The starting design was a 63-residue minibinder, modeled with two helices lying against a nucleoside 2-deoxyribosyltransferase family protein from Acidithiobacillus ferrooxidans. Nothing was measured in a lab: every structure and outcome was a computed prediction.

Target sequence: MSGKKRIYIAGPNLFYANWPTFASQAQTLCAEHGLEAILPVPATVLTGPGVTESSNAEAANKVFQACLNAVRSADGVIANLSSFRGSEPDSGTVVECAVAHTLGIPVIGYTNGDNPLIRSGTDAEGRVLAEDGGWIEQFGLSHNVMLHGVCLAIVEDPREAVSMMAELLERRKKHSKKAVSVD

Starting binder sequence: SEERRARLRKLARALIIKGEERFEAYEELKARGDGRLDDIAASIKRTHEEHMEIARDILEELA

Here is the predicted structure of the unmutated complex.
Amino acid sequence: MSGKKRIYIAGPNLFYANWPTFASQAQTLCAEHGLEAILPVPATVLTGPGVTESSNAEAANKVFQACLNAVRSADGVIANLSSFRGSEPDSGTVVECAVAHTLGIPVIGYTNGDNPLIRSGTDAEGRVLAEDGGWIEQFGLSHNVMLHGVCLAIVEDPREAVSMMAELLERRKKHSKKAVSVD
Amino acid sequence: SEERRARLRKLARALIIKGEERFEAYEELKARGDGRLDDIAASIKRTHEEHMEIARDILEELA
């Protein structure tokens, strides 16, 4: 029904064979909280048989525009920030979070306990090192400072993320009605 | 329930922390005097005010 708040489900889950199960679970979880899940484009658009180099650029742009439009139309974003093909979250997901943040759309991230900022030592000047020998931020965060900045919160359970989003959006709705009736 | 109360505390804390950050960003944009940033500054201020009011309501409910 019209009037349900719409939540864009961001994350790399679409790249895996269990995507249909994940998508169904996300839709069910959102519906349990009175929310409508907006799913990203299916991975078959990205990786299916018959995709050619000359059609890939146009298809890629269509996917990009569709994802941005889905974010623009959402009332909130719930983002899987678990490690993807390395220690960091999926870069596409991070882009979607940043766009949502700039548009004033609340973002709540979740992770499965991943912490890409794990310390591995210190250099001679006392700076903290990652396993690859590079320096690490010292803000005490589990994820990059920019990612924490665009997220309202990062939690360790997608159910908590959806519950928190539902609570936020319900209270925003109440405040919007109060503002209209003042005069 | 105690689980819902914990979730509400976490939400209120997040709203307050982010609200303080948004207000500082708004003040910085306003101080620059760049008219191209006025729409962004207004959006930041509106979001800040809305989220701080929600945080206040949550804290009253938990008291």
């Amino acid at each position: 029904m019209s009037g349900k708040k719409r939540i864009y489900i961001a994350g790399p889950n679409l790249f895996y064979a269990n995507w249909p199960t994940f998508a169904s679970q996300a839709q069910t979880l959102c519906a349990e909280h009175g929310l409508e899940a907006i799913l990203p484009v299916p991975a078959t658009v990205l990786t299916g048989p018959g995709v050619t180099e000359s059609s890939n650029a146009e298809a890629a742009n269509k996917v990009f525009q569709a994802c941005l439009n889905a974010v623009r139309s959402a009332d909130g974003v719930i983002a899987n920030l678990s490690s993807f093909r390395g220690s960091e979250p999926d870069s596409g997901t991070v882009v979607e979070c940043a766009v949502a943040h700039t548009l004033g759309i609340p973002v709540i991230g979740y992770t499965n306990g991943d912490n890409p900022l794990i310390r591995s030592g210190t250099d001679a000047e006392g700076r903290v090192l990652a396993e690859d020998g590079g320096w690490i931020e010292q803000f005490g965060l589990s994820h990059n400072v920019m990612l924490h900045g665009v997220c309202l919160a990062i939690v360790e359970d997608p159910r908590e993320a959806v519950s928190m989003m539902a609570e936020l959006l319900e209270r925003r709705k109440k405040h919007s009605k109060k503002a209209v009736s003042v005069d | 329930s105690e689980e819902r109360r914990a979730r509400l505390r976490k939400l209120a804390r997040a709203l307050i922390i982010k609200g303080e950050e948004r207000f500082e960003a708004y003040e910085e944009l306003k101080a620059r005097g760049d008219g191209r940033l006025d729409d962004i500054a207004a959006s930041i201020k509106r979001t800040h005010e809305e989220h701080m009011e929600i945080a206040r309501d949550i804290l009253e409910e938990l008291a």

Residues numbered above 100 belong to the target, and all others to the binder. On binder helix 1, R7, L8, K10, L11, A14 and L15 covered a patch formed by the target's L152, E160, S163, M164, E167 and L168. R4 and K10 made salt bridges with E167 and E160, and K18 hydrogen-bonded to the backbone of H148 and C151. Helix 2 faced the target's R171, R172 and H175, offering I54 and I58 for packing, with E50, E53, D57 and E61 as acidic partners.

Each round was compared with the reference, the best design up to that point.

## Round 1: R7->L and E21->G

The variant with R7->L and E21->G was predicted to bind more strongly than the starting design. L7 lay against the target's S163 and M164 as arginine had, and a nonpolar side chain may suit that methionine better. Position 21 had no lasting contact before or after. Elsewhere, K18 gained a hydrogen bond to the L152 backbone, while some packing was lost. Neither change could be credited alone, and both entered the reference.

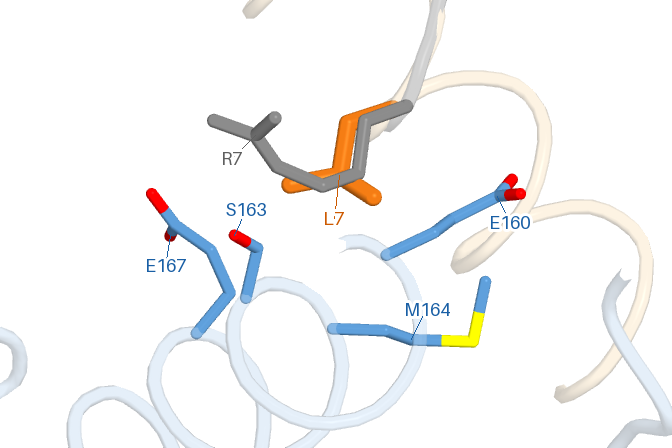
R7->L beside target E160, S163, M164 and E167, with the old side chain gray, the new one orange and target residues blue. Throughout, dashed lines are the polar contacts of just the one model drawn; the text counts only contacts that most of the models share.

## Round 2: L8->F and E50->Y

Carrying L8->F and E50->Y, the modeled complex appeared less stable than the reference. F8 still rested on the target's E167, but Y50 gave up glutamate's salt bridge with R172 and its packing on R172 and H175, only grazing S176. The R4–E167 and K10–E160 salt bridges also disappeared, so the cost could have come from either helix. Neither change was kept.

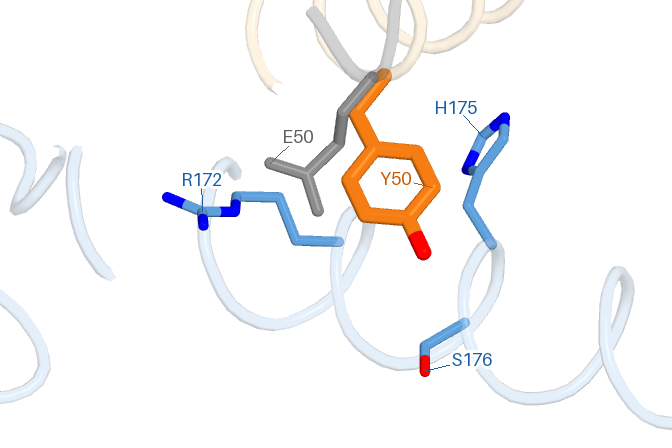
E50->Y with target R172, H175 and S176.

## Round 3: I40->L and E53->D

Predicted binding with I40->L and E53->D resembled that of the reference. Position 40 stayed out of the interface. Aspartate at 53, although a carbon shorter than glutamate, preserved both the hydrogen bond and the packing with the target's H175. The reference stood.

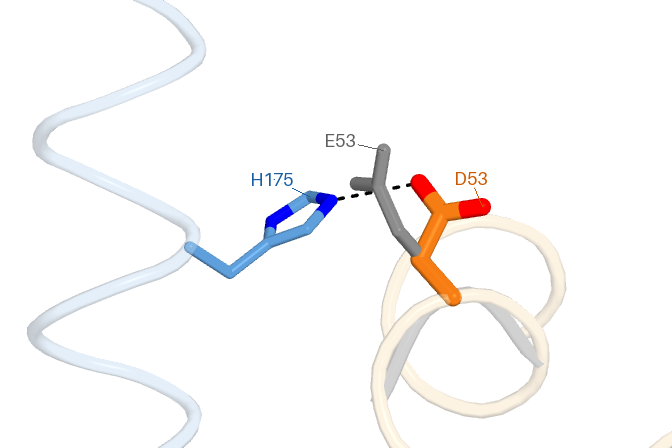
E53->D with target H175.

## Round 4: L8->Y and E61->W

With L8->Y and E61->W, the binder's predicted hold on the target loosened. Tryptophan could not replace the salt bridge from E61 to the target's R171 and found no steady partner. Y8 remained on E167, but the R4–E167 salt bridge vanished, as it had with F8. A ring at position 8 may disturb that neighboring pair. Both changes were dropped.

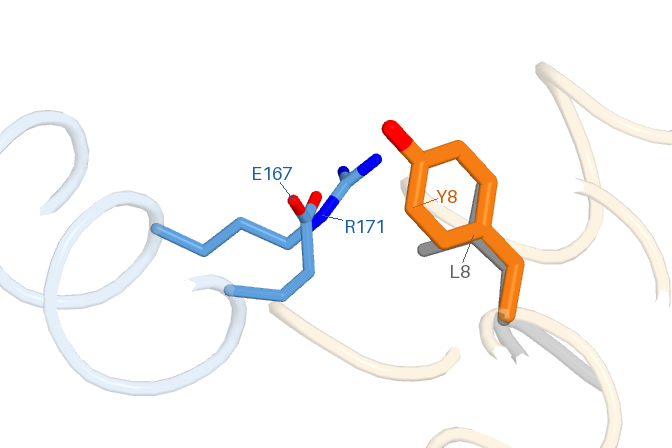
L8->Y with target E167 and R171.

## Round 5: E50->Q and I58->M

When E50->Q and I58->M were modeled, the stability of the complex was essentially unaffected. Q50 traded the salt bridge with the target's R172 for a hydrogen bond and stayed against that arginine, though it left H175. M58 covered R171 as isoleucine had. A neutral polar group thus seemed adequate at 50, but the reference was retained.

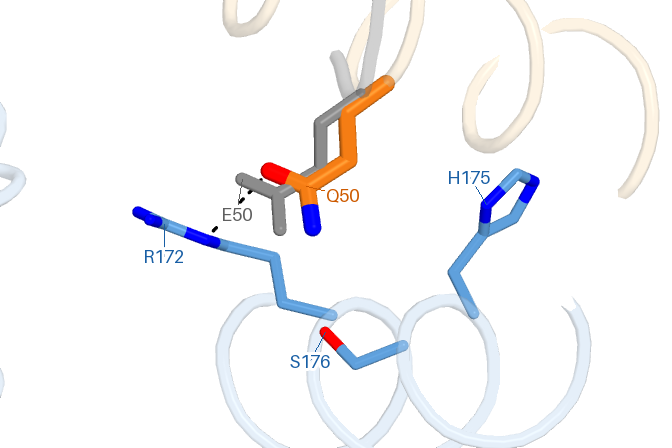
E50->Q with target R172, H175 and S176.

## Round 6: A14->F and E53->R

The combination of A14->F and E53->R was predicted to preserve affinity. Where alanine had touched only the target's L152, F14 also reached A153 and M164, yet the wider contact brought no net gain. R53 kept the hydrogen bond and packing with H175 despite its reversed charge, suggesting that this site did not require an acid. Neither change was adopted.

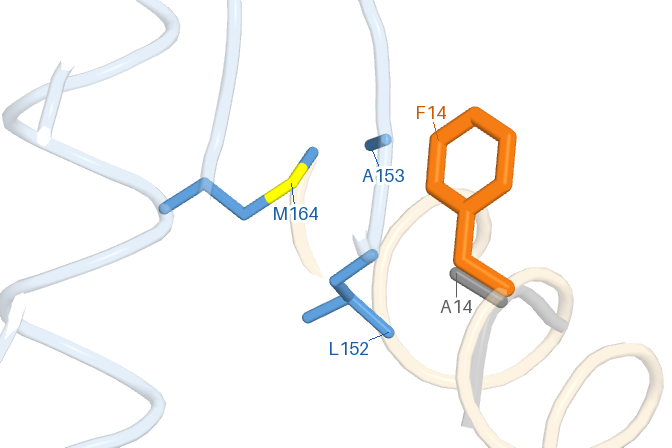
A14->F with target L152, A153 and M164.

## Round 7: E53->Q and I54->Y

The variant with E53->Q and I54->Y was about equal to the reference in predicted binding. Y54 extended isoleucine's packing on the target's R171 and R172 to L168 and H175. Meanwhile, Q53 lost hold of H175, and E50 lost its salt bridge and packing with R172. Gains and losses may have canceled, and the reference stayed in place.

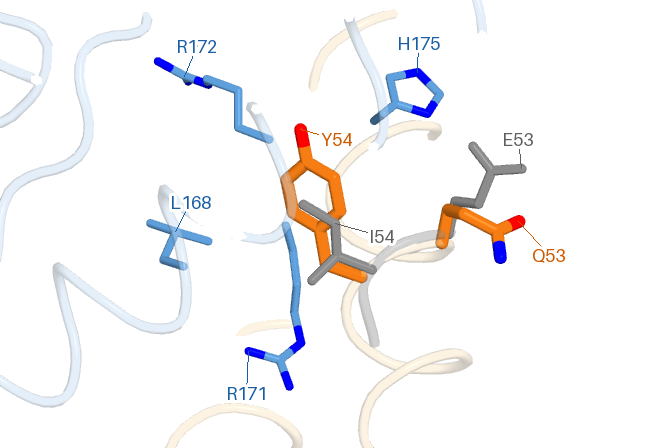
I54->Y and E53->Q with target L168, R171, R172 and H175.

## Round 8: E27->R and E53->D

Carrying E27->R and E53->D, the modeled complex appeared more stable than the reference. D53 engaged the target's H175 as glutamate had, and position 27 made no steady contact in either form. The new contacts arose elsewhere: R22 hydrogen-bonded to the target's H101, and K18 regained packing on L152. Since E53->D had been part of a neutral pair in round 3, an indirect effect of R27 was plausible but unproven. Both changes joined the reference.

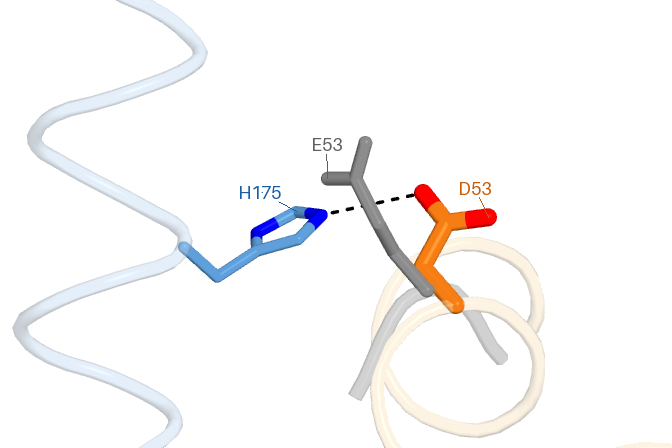
E53->D with target H175.

## Round 9: K18->L and I58->L

Predicted binding with K18->L and I58->L trailed that of the new reference. L18 still touched the target's L152 but, having no side-chain donor, lost lysine's hydrogen bonds to the backbone of H148, C151 and L152. The R22–H101 bond went too. L58 maintained the contact with R171, which made position 18 the likelier cause. The pair was discarded.

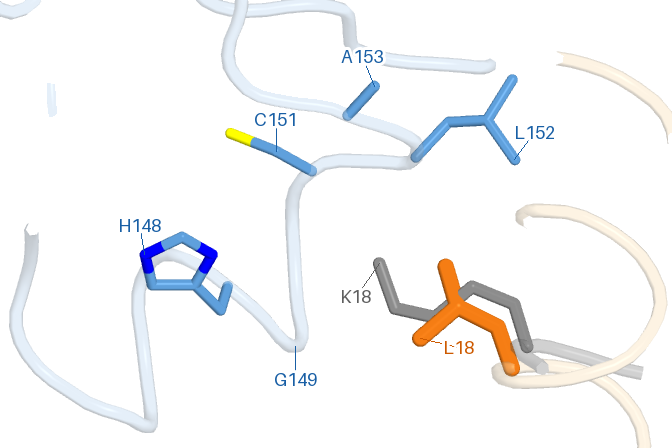
K18->L with target H148, G149, C151, L152 and A153.

## Round 10: I54->H and E61->W

With I54->H and E61->W, the predicted hold on the target loosened sharply. H54 stayed against the target's R172 but left R171, and W61 again forfeited the salt bridge to that same arginine. E50 also stopped packing on R172 and H175. Removing both nonpolar cover and a countercharge from R171 may explain the size of the drop. Neither change was carried forward.

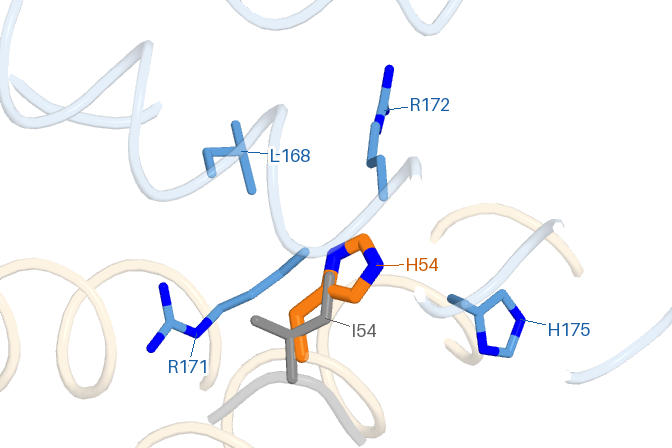
I54->H with target L168, R171, R172 and H175.

## Round 11: K18->T and I54->E

When K18->T and I54->E were modeled, the complex was destabilized. T18 touched the target's L152 but was presumably too short to reach the backbone that lysine had bonded. E54 formed a salt bridge with R172 while abandoning R171, and both E50's packing and the R22–H101 bond were lost. The new charge pair evidently did not make up for these losses, and the reference remained.

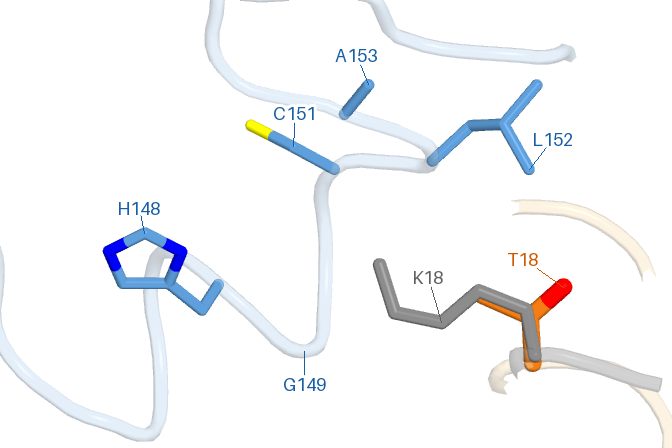
K18->T with target H148, G149, C151, L152 and A153.

## Round 12: I44->E and E50->Q

Together, I44->E and E50->Q were predicted to leave affinity about the same. Position 44 had no steady target contact, and Q50 again exchanged the salt bridge with the target's R172 for a hydrogen bond. The R22–H101 bond disappeared without evident cost, so its loss probably did not explain rounds 9 and 11. The changes were not kept.

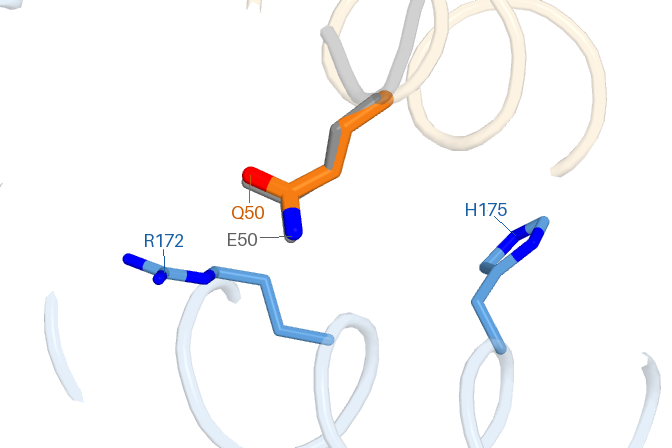
E50->Q with target R172 and H175.

## Round 13: K18->R and E50->Q

The variant with K18->R and E50->Q was a weaker predicted binder than the reference. R18 reproduced lysine's backbone hydrogen bonds and its packing on the target's L152. Q50 behaved as in round 12, and the R22–H101 bond was again absent. That comparison pointed toward R18, whose bulkier tip may have fit less well, although the contacts did not explain the decline. Both changes were set aside.

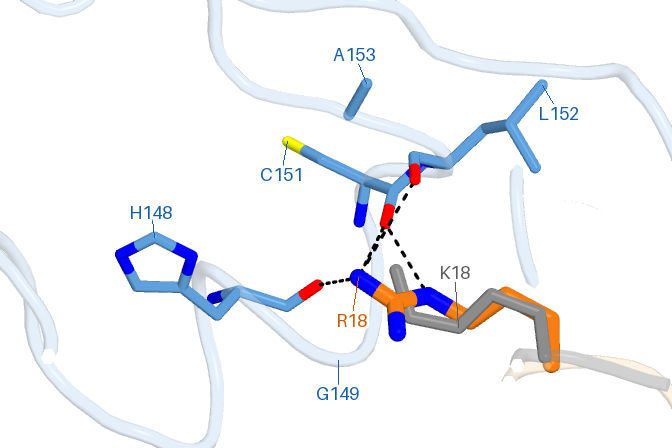
K18->R with target H148, G149, C151, L152 and A153.

## Round 14: F23->Y and E24->A

Carrying F23->Y and E24->A, the modeled complex appeared as stable as the reference. Neither helix 1 position engaged the target before or after, so adding a hydroxyl and removing a charge there left the interface alone. The reference stood.

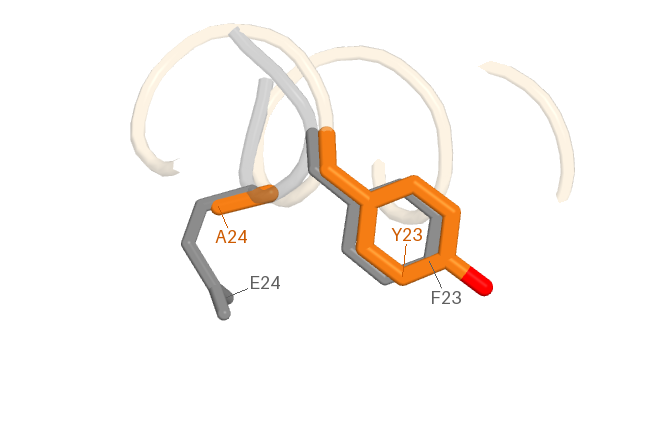
F23->Y and E24->A, with no target residue close enough to be drawn.

## Round 15: L7->M and K18->Y

Predicted binding with L7->M and K18->Y fell below that of the reference. M7 stayed on the target's M164 but shifted from S163 to E167. Y18 packed on L152 and bonded to the H148 backbone, losing the bonds to C151 and L152, while R22 lost H101. A hydroxyl on a rigid ring was probably a poor substitute for lysine's flexible ammonium group, though M7 may also have contributed. Neither change was retained.

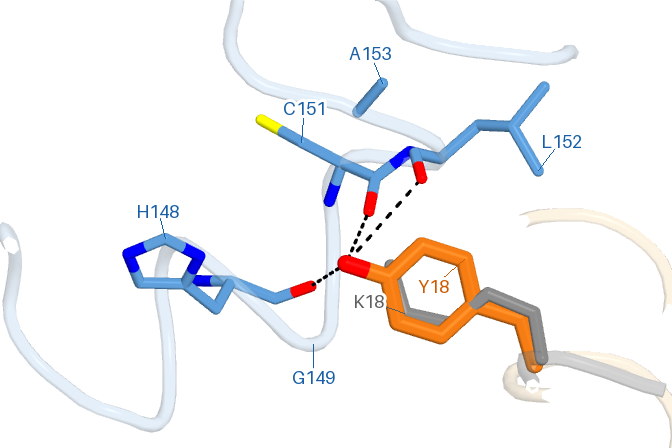
K18->Y with target H148, G149, C151, L152 and A153.

## The final design

The best design overall came from round 8 and carried R7->L, E21->G, E27->R and E53->D. Its interface was modeled with confidence, and its predicted binding far surpassed that of the starting design.

Final binder sequence: SEERRALLRKLARALIIKGEGRFEAYRELKARGDGRLDDIAASIKRTHEEHMDIARDILEELA

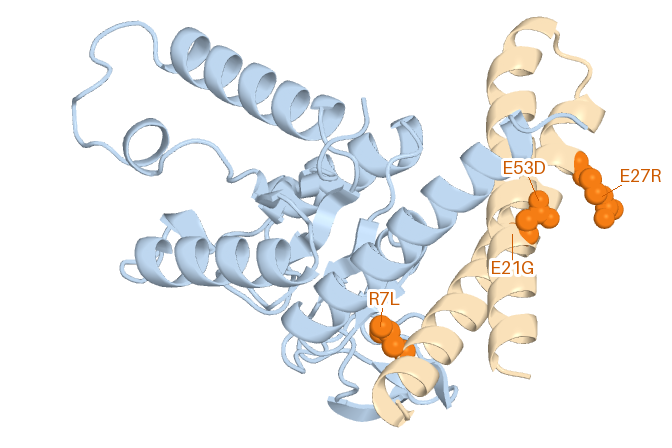
The final complex, with the target pale blue, the binder pale orange and the side chains that differ from the start as orange spheres.

## What the target wants

On helix 1, the predictions favored lysine at 18, bonding to the target's backbone at H148, C151 and L152. Every variant that replaced it fared worse, even with arginine, although each carried a second change. Nonpolar L7, L8, L11, A14 and L15 covered the surface around the target's L152, M164, E167 and L168, flanked by R4 and K10 opposite its acids.

On helix 2, the predictions favored keeping the target's R171 covered by hydrophobic side chains at 54 and 58 and paired with E61. Position 50 accepted glutamate or glutamine against R172, while position 53 tolerated several polar residues near H175.

The changes to avoid, judging from the paired predictions, were aromatic rings at 8 or 50, histidine or glutamate at 54, tryptophan at 61, and any tested replacement of K18.